# Reshaping a nanobody against a bacterial cupin

The target was a bacterial ChrR-like cupin domain-containing protein: MKEGWFVGDFEPTAYRTPAAEVCFKHHAKGEAWATHYHAMATEINLVVRGTMRANGQEFREGDIFVVDPGEVIAPEFLSDCELVVVKVPSLPGDKYPA

The starting nanobody, numbered sequentially along its chain, was: EVQLVESGGGLVQPGGSLRLSCAASGVTFSDYGMGWFRQAPGKGREFVATHLDLFGIVRTNYADSVKGRFTISRDNAGNSVYLQMNSLRAEDTAVYYCLFARLTPLPPGEERFYWGQGTQVTVSS

Backbone model:
Amino acid sequence: MKEGWFVGDFEPTAYRTPAAEVCFKHHAKGEAWATHYHAMATEINLVVRGTMRANGQEFREGDIFVVDPGEVIAPEFLSDCELVVVKVPSLPGDKYPA
Amino acid sequence: EVQLVESGGGLVQPGGSLRLSCAASGVTFSDYGMGWFRQAPGKGREFVATHLDLFGIVRTNYADSVKGRFTISRDNAGNSVYLQMNSLRAEDTAVYYCLFARLTPLPPGEERFYWGQGTQVTVSS
């Protein structure tokens, strides 16, 4: 599956649907990510392993946080992290630099 | 051919109001979520507002800079989306673009996102 995405309105996928997209992602400690936002999709993040910070808040194993459409996010990975990310709806390309 | 045409821009004084419209043709209007973006000179395109109807649940979201001043709405009968802009400020000066995003499965040959051509809003004394 491409970049950890395994459900959504794209190919290849394990299950094609416009309703949601789901990925499992690994992020290295200190991995750099550009500040971004989504215009339409609500992003729901489950921290499976590790500790991270987003918008001044720390999240760790078992924590869930939601990024609303239009909310600017710049994640910081304080350790190696594993996340499950769900976006509703599935809108490939709904990611914009801030 | 899909076309999104914005209108309603213009010159207005600080504290004033404008209503932007975006008329759509060539799409099944109910298949799309809608939004407004803006671009000020020398800056990147910025999120303003979105309106989604998902499974009968309507969600609207606004950039923090416009919350309480701007209202997005849609008119299904008129295939249009609106942005009511109140209490306008100099920093609202920008070209405003509407965006339609496909919420249902994407048929071959169709685009997931369509952008309008833009309408200028200038807030100046």

All structures and binding effects were predicted from computer-built interfaces, not measured.

## T104R and E111K

We begin with T104R and E111K in the binder's CDR3, which gave far lower predicted affinity. Thr104 had only grazed target Pro18, and Glu111 had no steady partner. The mutant could not be placed confidently. Added positive charge may have been unwelcome near target Arg16, but the old contacts explained little. The starting design remained our reference.

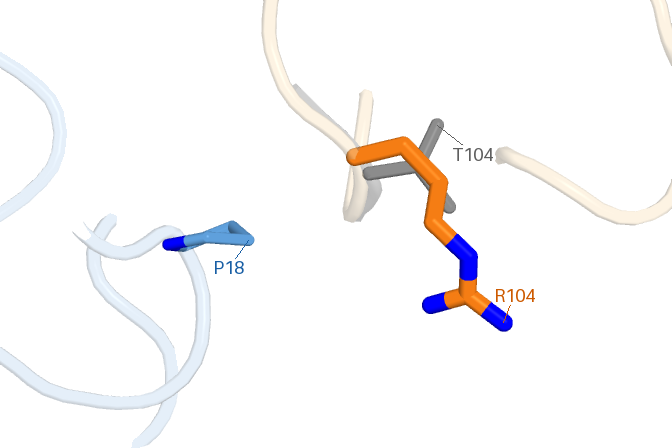
T104R beside target Pro18, with the old side chain in gray, the new one in orange and the target in blue. These views use one predicted model apiece and draw its polar contacts as dashes; a bond that most other predictions lack is treated as absent in the text.

## T50V

The single CDR2 swap T50V lowered predicted affinity. Thr50 had hydrogen-bonded to the backbone of target Ala39 and rested against Ala39 and Met40. Valine has a similar shape but no hydroxyl, and it kept only the Met40 contact. Binder Asn61 gained a hydrogen bond to target Pro69, apparently too little compensation, so threonine stayed.

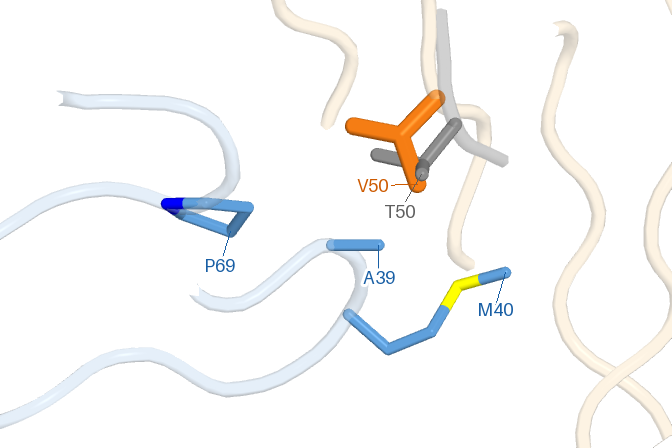
T50V with target Ala39, Met40 and Pro69.

## T50P and L103Y

With T50P and L103Y, predicted affinity again fell below the reference. No reliable pose emerged. Proline cannot supply threonine's hydrogen bond to target Ala39, and tyrosine may have been too bulky where Leu103 had met target Leu91. Either could have been responsible, and neither was kept.

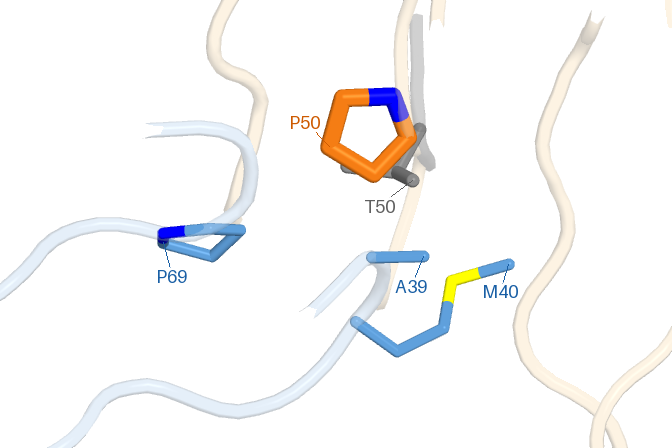
T50P with target Ala39, Met40 and Pro69.

## G35V and R59K

Next came G35V and R59K, and predicted affinity was higher. In CDR1, Gly35 had hardly reached target Met40, whereas valine settled against both Ala39 and Met40. In CDR2, lysine gave up Arg59's hydrogen bond to target Thr42.

The binder's neighboring residues adjusted too: Thr50 shifted its packing to target Pro69, Asn61 hydrogen-bonded to that proline's backbone, and Phe47 lost its backbone bond to target Tyr37. Filling a hydrophobic gap with valine was a plausible source of the gain, although the swaps were never separated. This mutant became the reference.

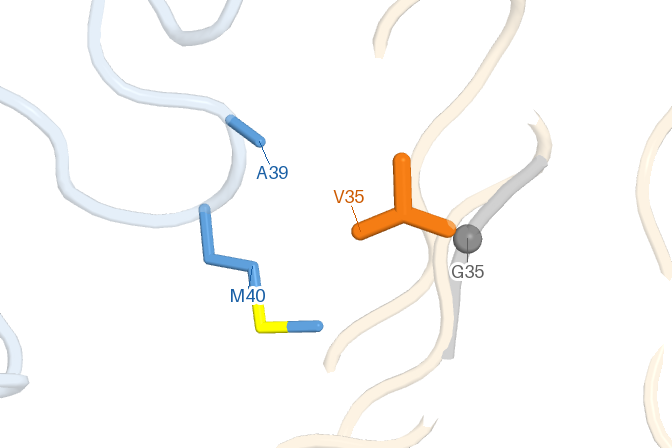
G35V with target Ala39 and Met40.

## A101F and P105H

Combining A101F with P105H sent predicted affinity far lower. Ala101 had touched target Met40, and Pro105 target Pro18. The mutant's placement was uncertain, but one could suspect that a phenyl ring overfilled the space that alanine had occupied. Both swaps were dropped.

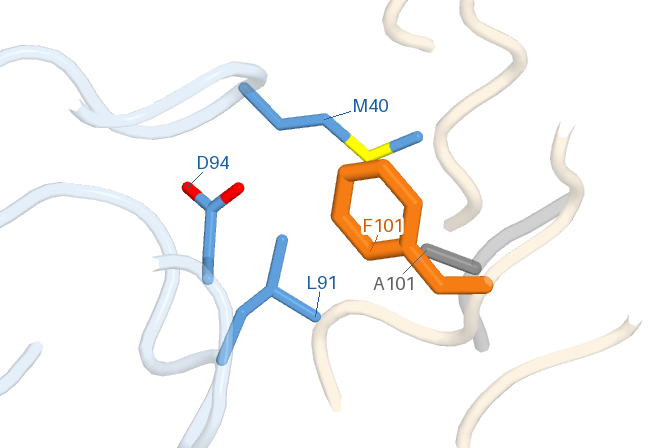
A101F, overlaid on the reference pose, with target Met40, Leu91 and Asp94.

## G33A and L103H

The mutant carrying G33A and L103H also had much lower predicted affinity, and was set aside. Gly33 had lain just within reach of target Met40, while Leu103 leaned on target Leu91. With no trustworthy pose, the cause stayed open: even a methyl group might have crowded position 33, or polar histidine might have suited the leucine surface poorly.

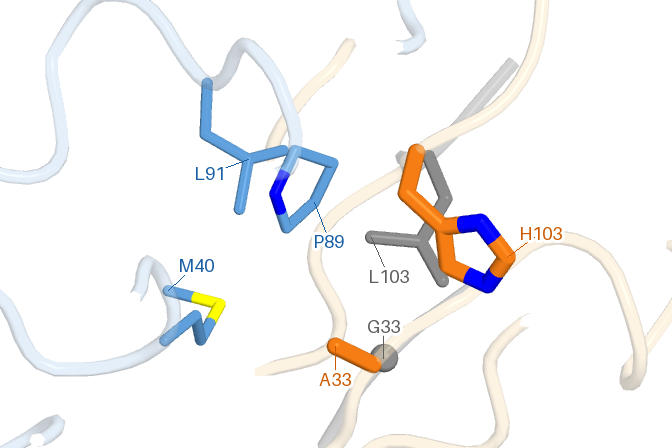
L103H and G33A with target Met40, Pro89 and Leu91.

## G33I and L52Y

For G33I with L52Y, predicted affinity dropped steeply. Both binder positions had bordered target Met40, and both swaps added bulk. Crowding was therefore a reasonable guess, though no dependable complex was available to confirm it. The reference stood.

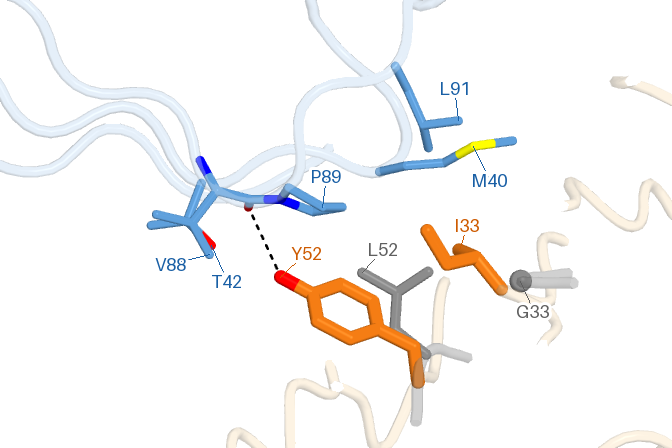
L52Y and G33I with target Met40, Thr42, Val88, Pro89 and Leu91.

## P105L

On its own, P105L raised predicted affinity. Proline had contacted only target Pro18, but leucine extended across Asp9, Arg16, Thr17 and Pro18. Next door, binder Leu106 gained backbone hydrogen bonds to target Asp9 and Arg16, although Asn61 lost its bond to target Pro69.

Here the credit belonged to one swap. Leucine offered a longer nonpolar surface, and removing proline's ring probably let the loop's backbone approach the target. P105L joined the reference.

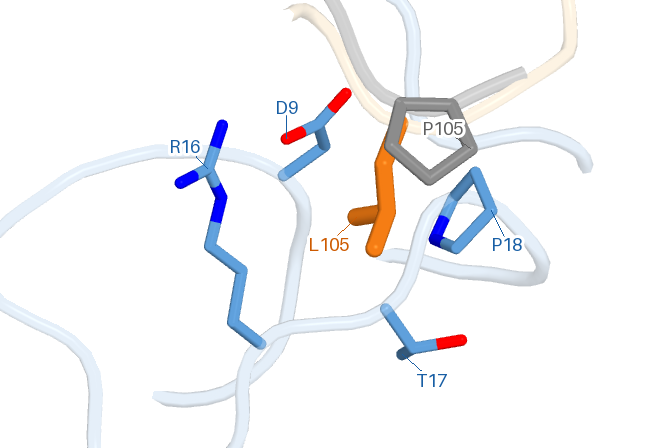
P105L with target Asp9, Arg16, Thr17 and Pro18.

## M34F and T50V

Pairing M34F with T50V left predicted affinity essentially unchanged. Binder position 34 only brushed target Met40 with either side chain. Val50 again traded the hydrogen bond to target Ala39 for contact with Met40, and binder Asn61 regained its bond to target Pro69.

Recall that T50V alone had been costly. Either Phe34 or the swaps adopted since may have offset that cost; the contacts did not say which. The reference was retained.

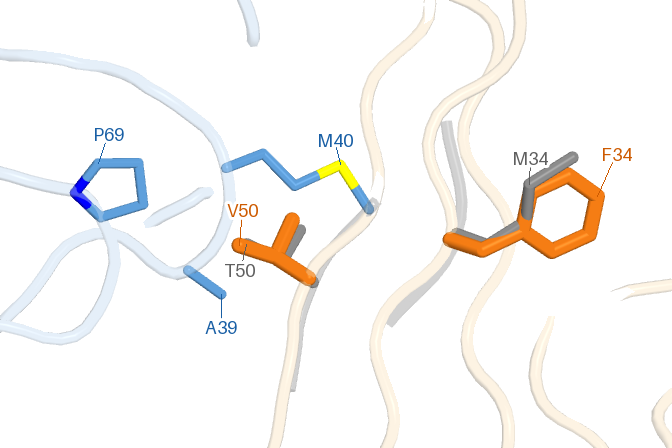
T50V and M34F with target Ala39, Met40 and Pro69.

## G33L and L105T

Predicted affinity was far lower after G33L and L105T. The mutant had no convincing pose and was discarded. Shorter, more polar threonine probably could not cover target Asp9 and Arg16 through Pro18 as Leu105 had, and replacing the binder's Gly33 was again a suspect.

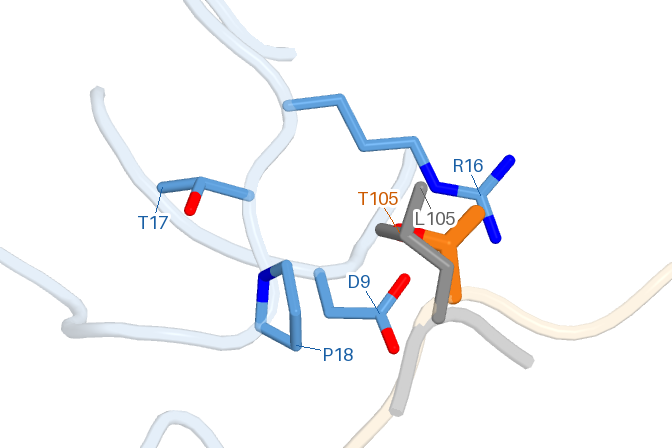
L105T, overlaid on the reference pose, with target Asp9, Arg16, Thr17 and Pro18.

## R102G and L103V

The adjacent swaps R102G and L103V brought higher predicted affinity. Binder position 102 merely skimmed target Leu91 before and after. Position 103 changed partners, leaving target Leu91 for Pro18 and Pro89, while binder Asn61 recovered its hydrogen bond to target Pro69.

Compact valine may have fitted well against the proline rings, with glycine giving the loop freedom to put it there. Their separate contributions were unknown, and both entered the reference.

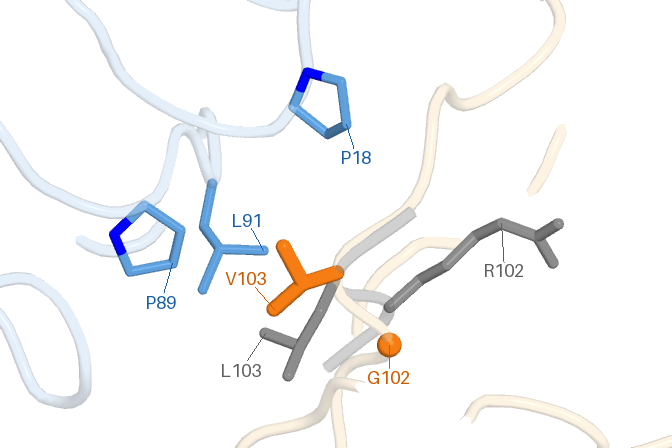
L103V and R102G with target Pro18, Pro89 and Leu91.

## L99F and G102E

L99F together with G102E lowered predicted affinity. Phe99 met target Met40 just as leucine had, and Glu102 remained at the fringe of target Leu91, so the contacts did not explain the decline. The pair was not carried forward.

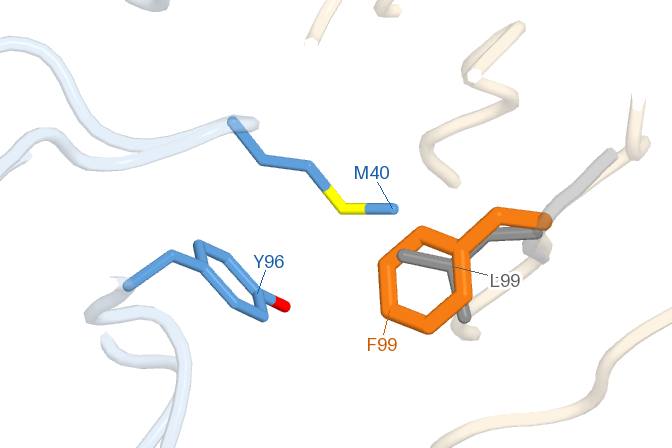
L99F with target Met40 and Tyr96.

## V35F and T104I

When V35F was combined with T104I, predicted affinity fell sharply. Val35 had nestled against target Ala39 and Met40, while Thr104 had only slight contact with target Asp9 and Pro18. The new arrangement was unresolved, but a gap suited to valine may have been too small for phenylalanine. The reference held.

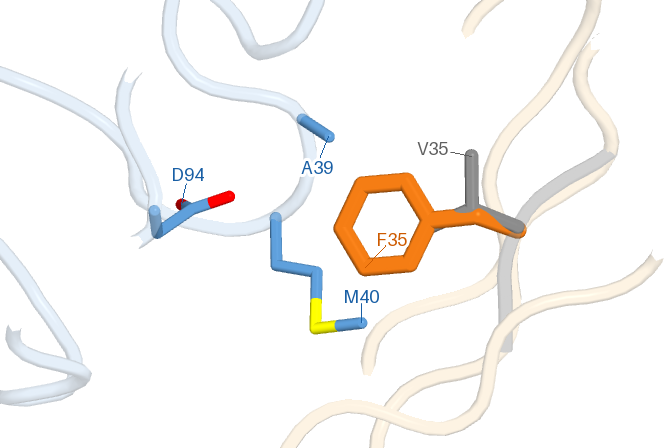
V35F, overlaid on the reference pose, with target Ala39, Met40 and Asp94.

## L99W and F113I

The L99W and F113I mutant came out far below the reference in predicted affinity. Leu99 had adjoined target Met40, and Phe113 had lain along target Pro92, Gly93 and Asp94. Tryptophan may have crowded the methionine, or isoleucine may have lacked the flat face needed to cover that loop. No reliable pose distinguished these ideas, and neither swap survived.

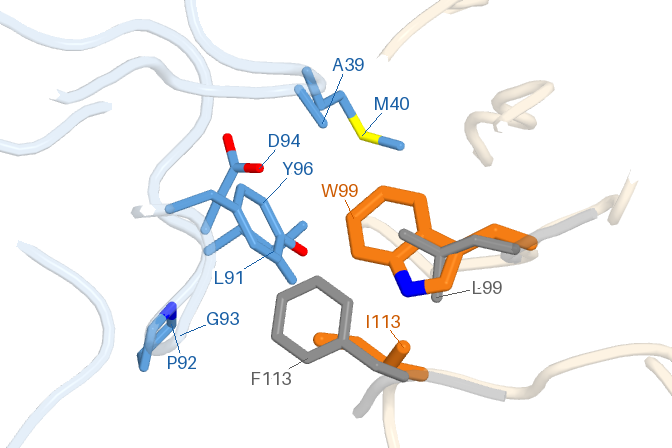
F113I and L99W with target residues including Met40, Pro92, Gly93 and Asp94.

## T50A and L52F

Introducing T50A and L52F made predicted affinity much lower. Alanine could not reproduce Thr50's hydrogen bond to target Ala39, and phenylalanine added bulk where Leu52 had touched target Pro89. Either might have unsettled the complex, which could not be modelled with confidence. The reference was unchanged.

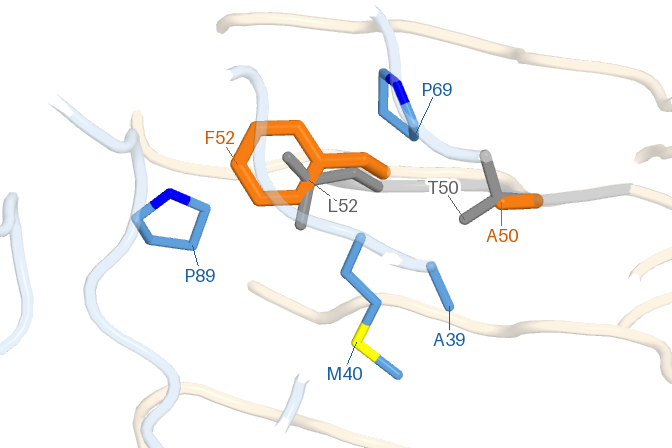
L52F and T50A, overlaid on the reference pose, with target Ala39, Met40, Pro69 and Pro89.

## L54Y and R112L

L54Y with R112L yielded lower predicted affinity. Tyr54 kept leucine's contact with target Pro89 and added Val88. Leu112 still lay against target Leu91 and Pro92, but arginine's salt bridge to target Asp9 vanished, as did binder Leu105's contact with that aspartate. Losing the charge pair plausibly outweighed the extra packing, and the swaps were left behind.

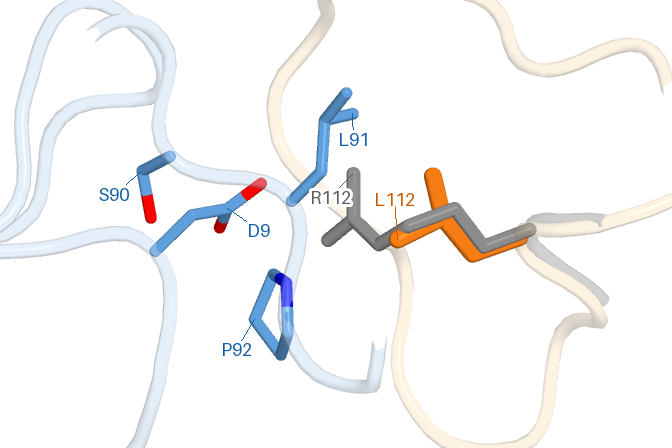
R112L with target Asp9, Ser90, Leu91 and Pro92.

## G35V, R59K, R102G, L103V and P105L together

The best design carried these five swaps. Its predicted affinity was far higher than that of the start, and its interface was modelled with moderate confidence.

Its sequence was: EVQLVESGGGLVQPGGSLRLSCAASGVTFSDYGMVWFRQAPGKGREFVATHLDLFGIVKTNYADSVKGRFTISRDNAGNSVYLQMNSLRAEDTAVYYCLFAGVTLLPPGEERFYWGQGTQVTVSS

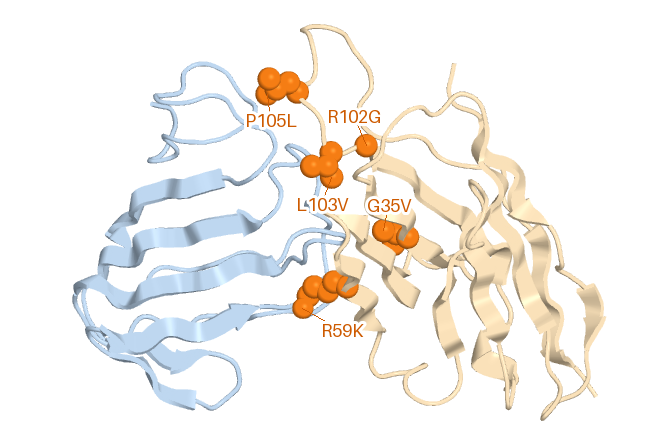
The whole final complex, with the target in pale blue, the binder in pale orange and the changed side chains as orange spheres.

So what did this target want? Around its Ala39 and Met40, the predictions favored modest hydrophobic side chains: binder Val35, Leu99 and Ala101. The framework's aromatic Phe37 and Phe47 covered target Tyr37 and Ala39, while polar Thr50 and Asn61 bonded to the target backbone at Ala39 and Pro69, respectively.

They also favored aliphatic binder residues at 52, 54 and 103 against target Pro89, and leucine at 105, with the backbone of Leu106 reaching target Asp9 and Arg16. Binder Arg112 supplied a positive partner for Asp9, and Phe113 a flat face for the target's Pro92 loop.

The predictions disfavored mutants that replaced binder Gly33, put aromatic rings at 35, 52, 99, 101 or 103, or gave up Arg112 or Phe113, although all those warnings came from paired swaps. Losing the Thr50 hydroxyl was at best neutral. Overall, they favored a close fit without extra bulk around target Met40, with the polar anchors preserved.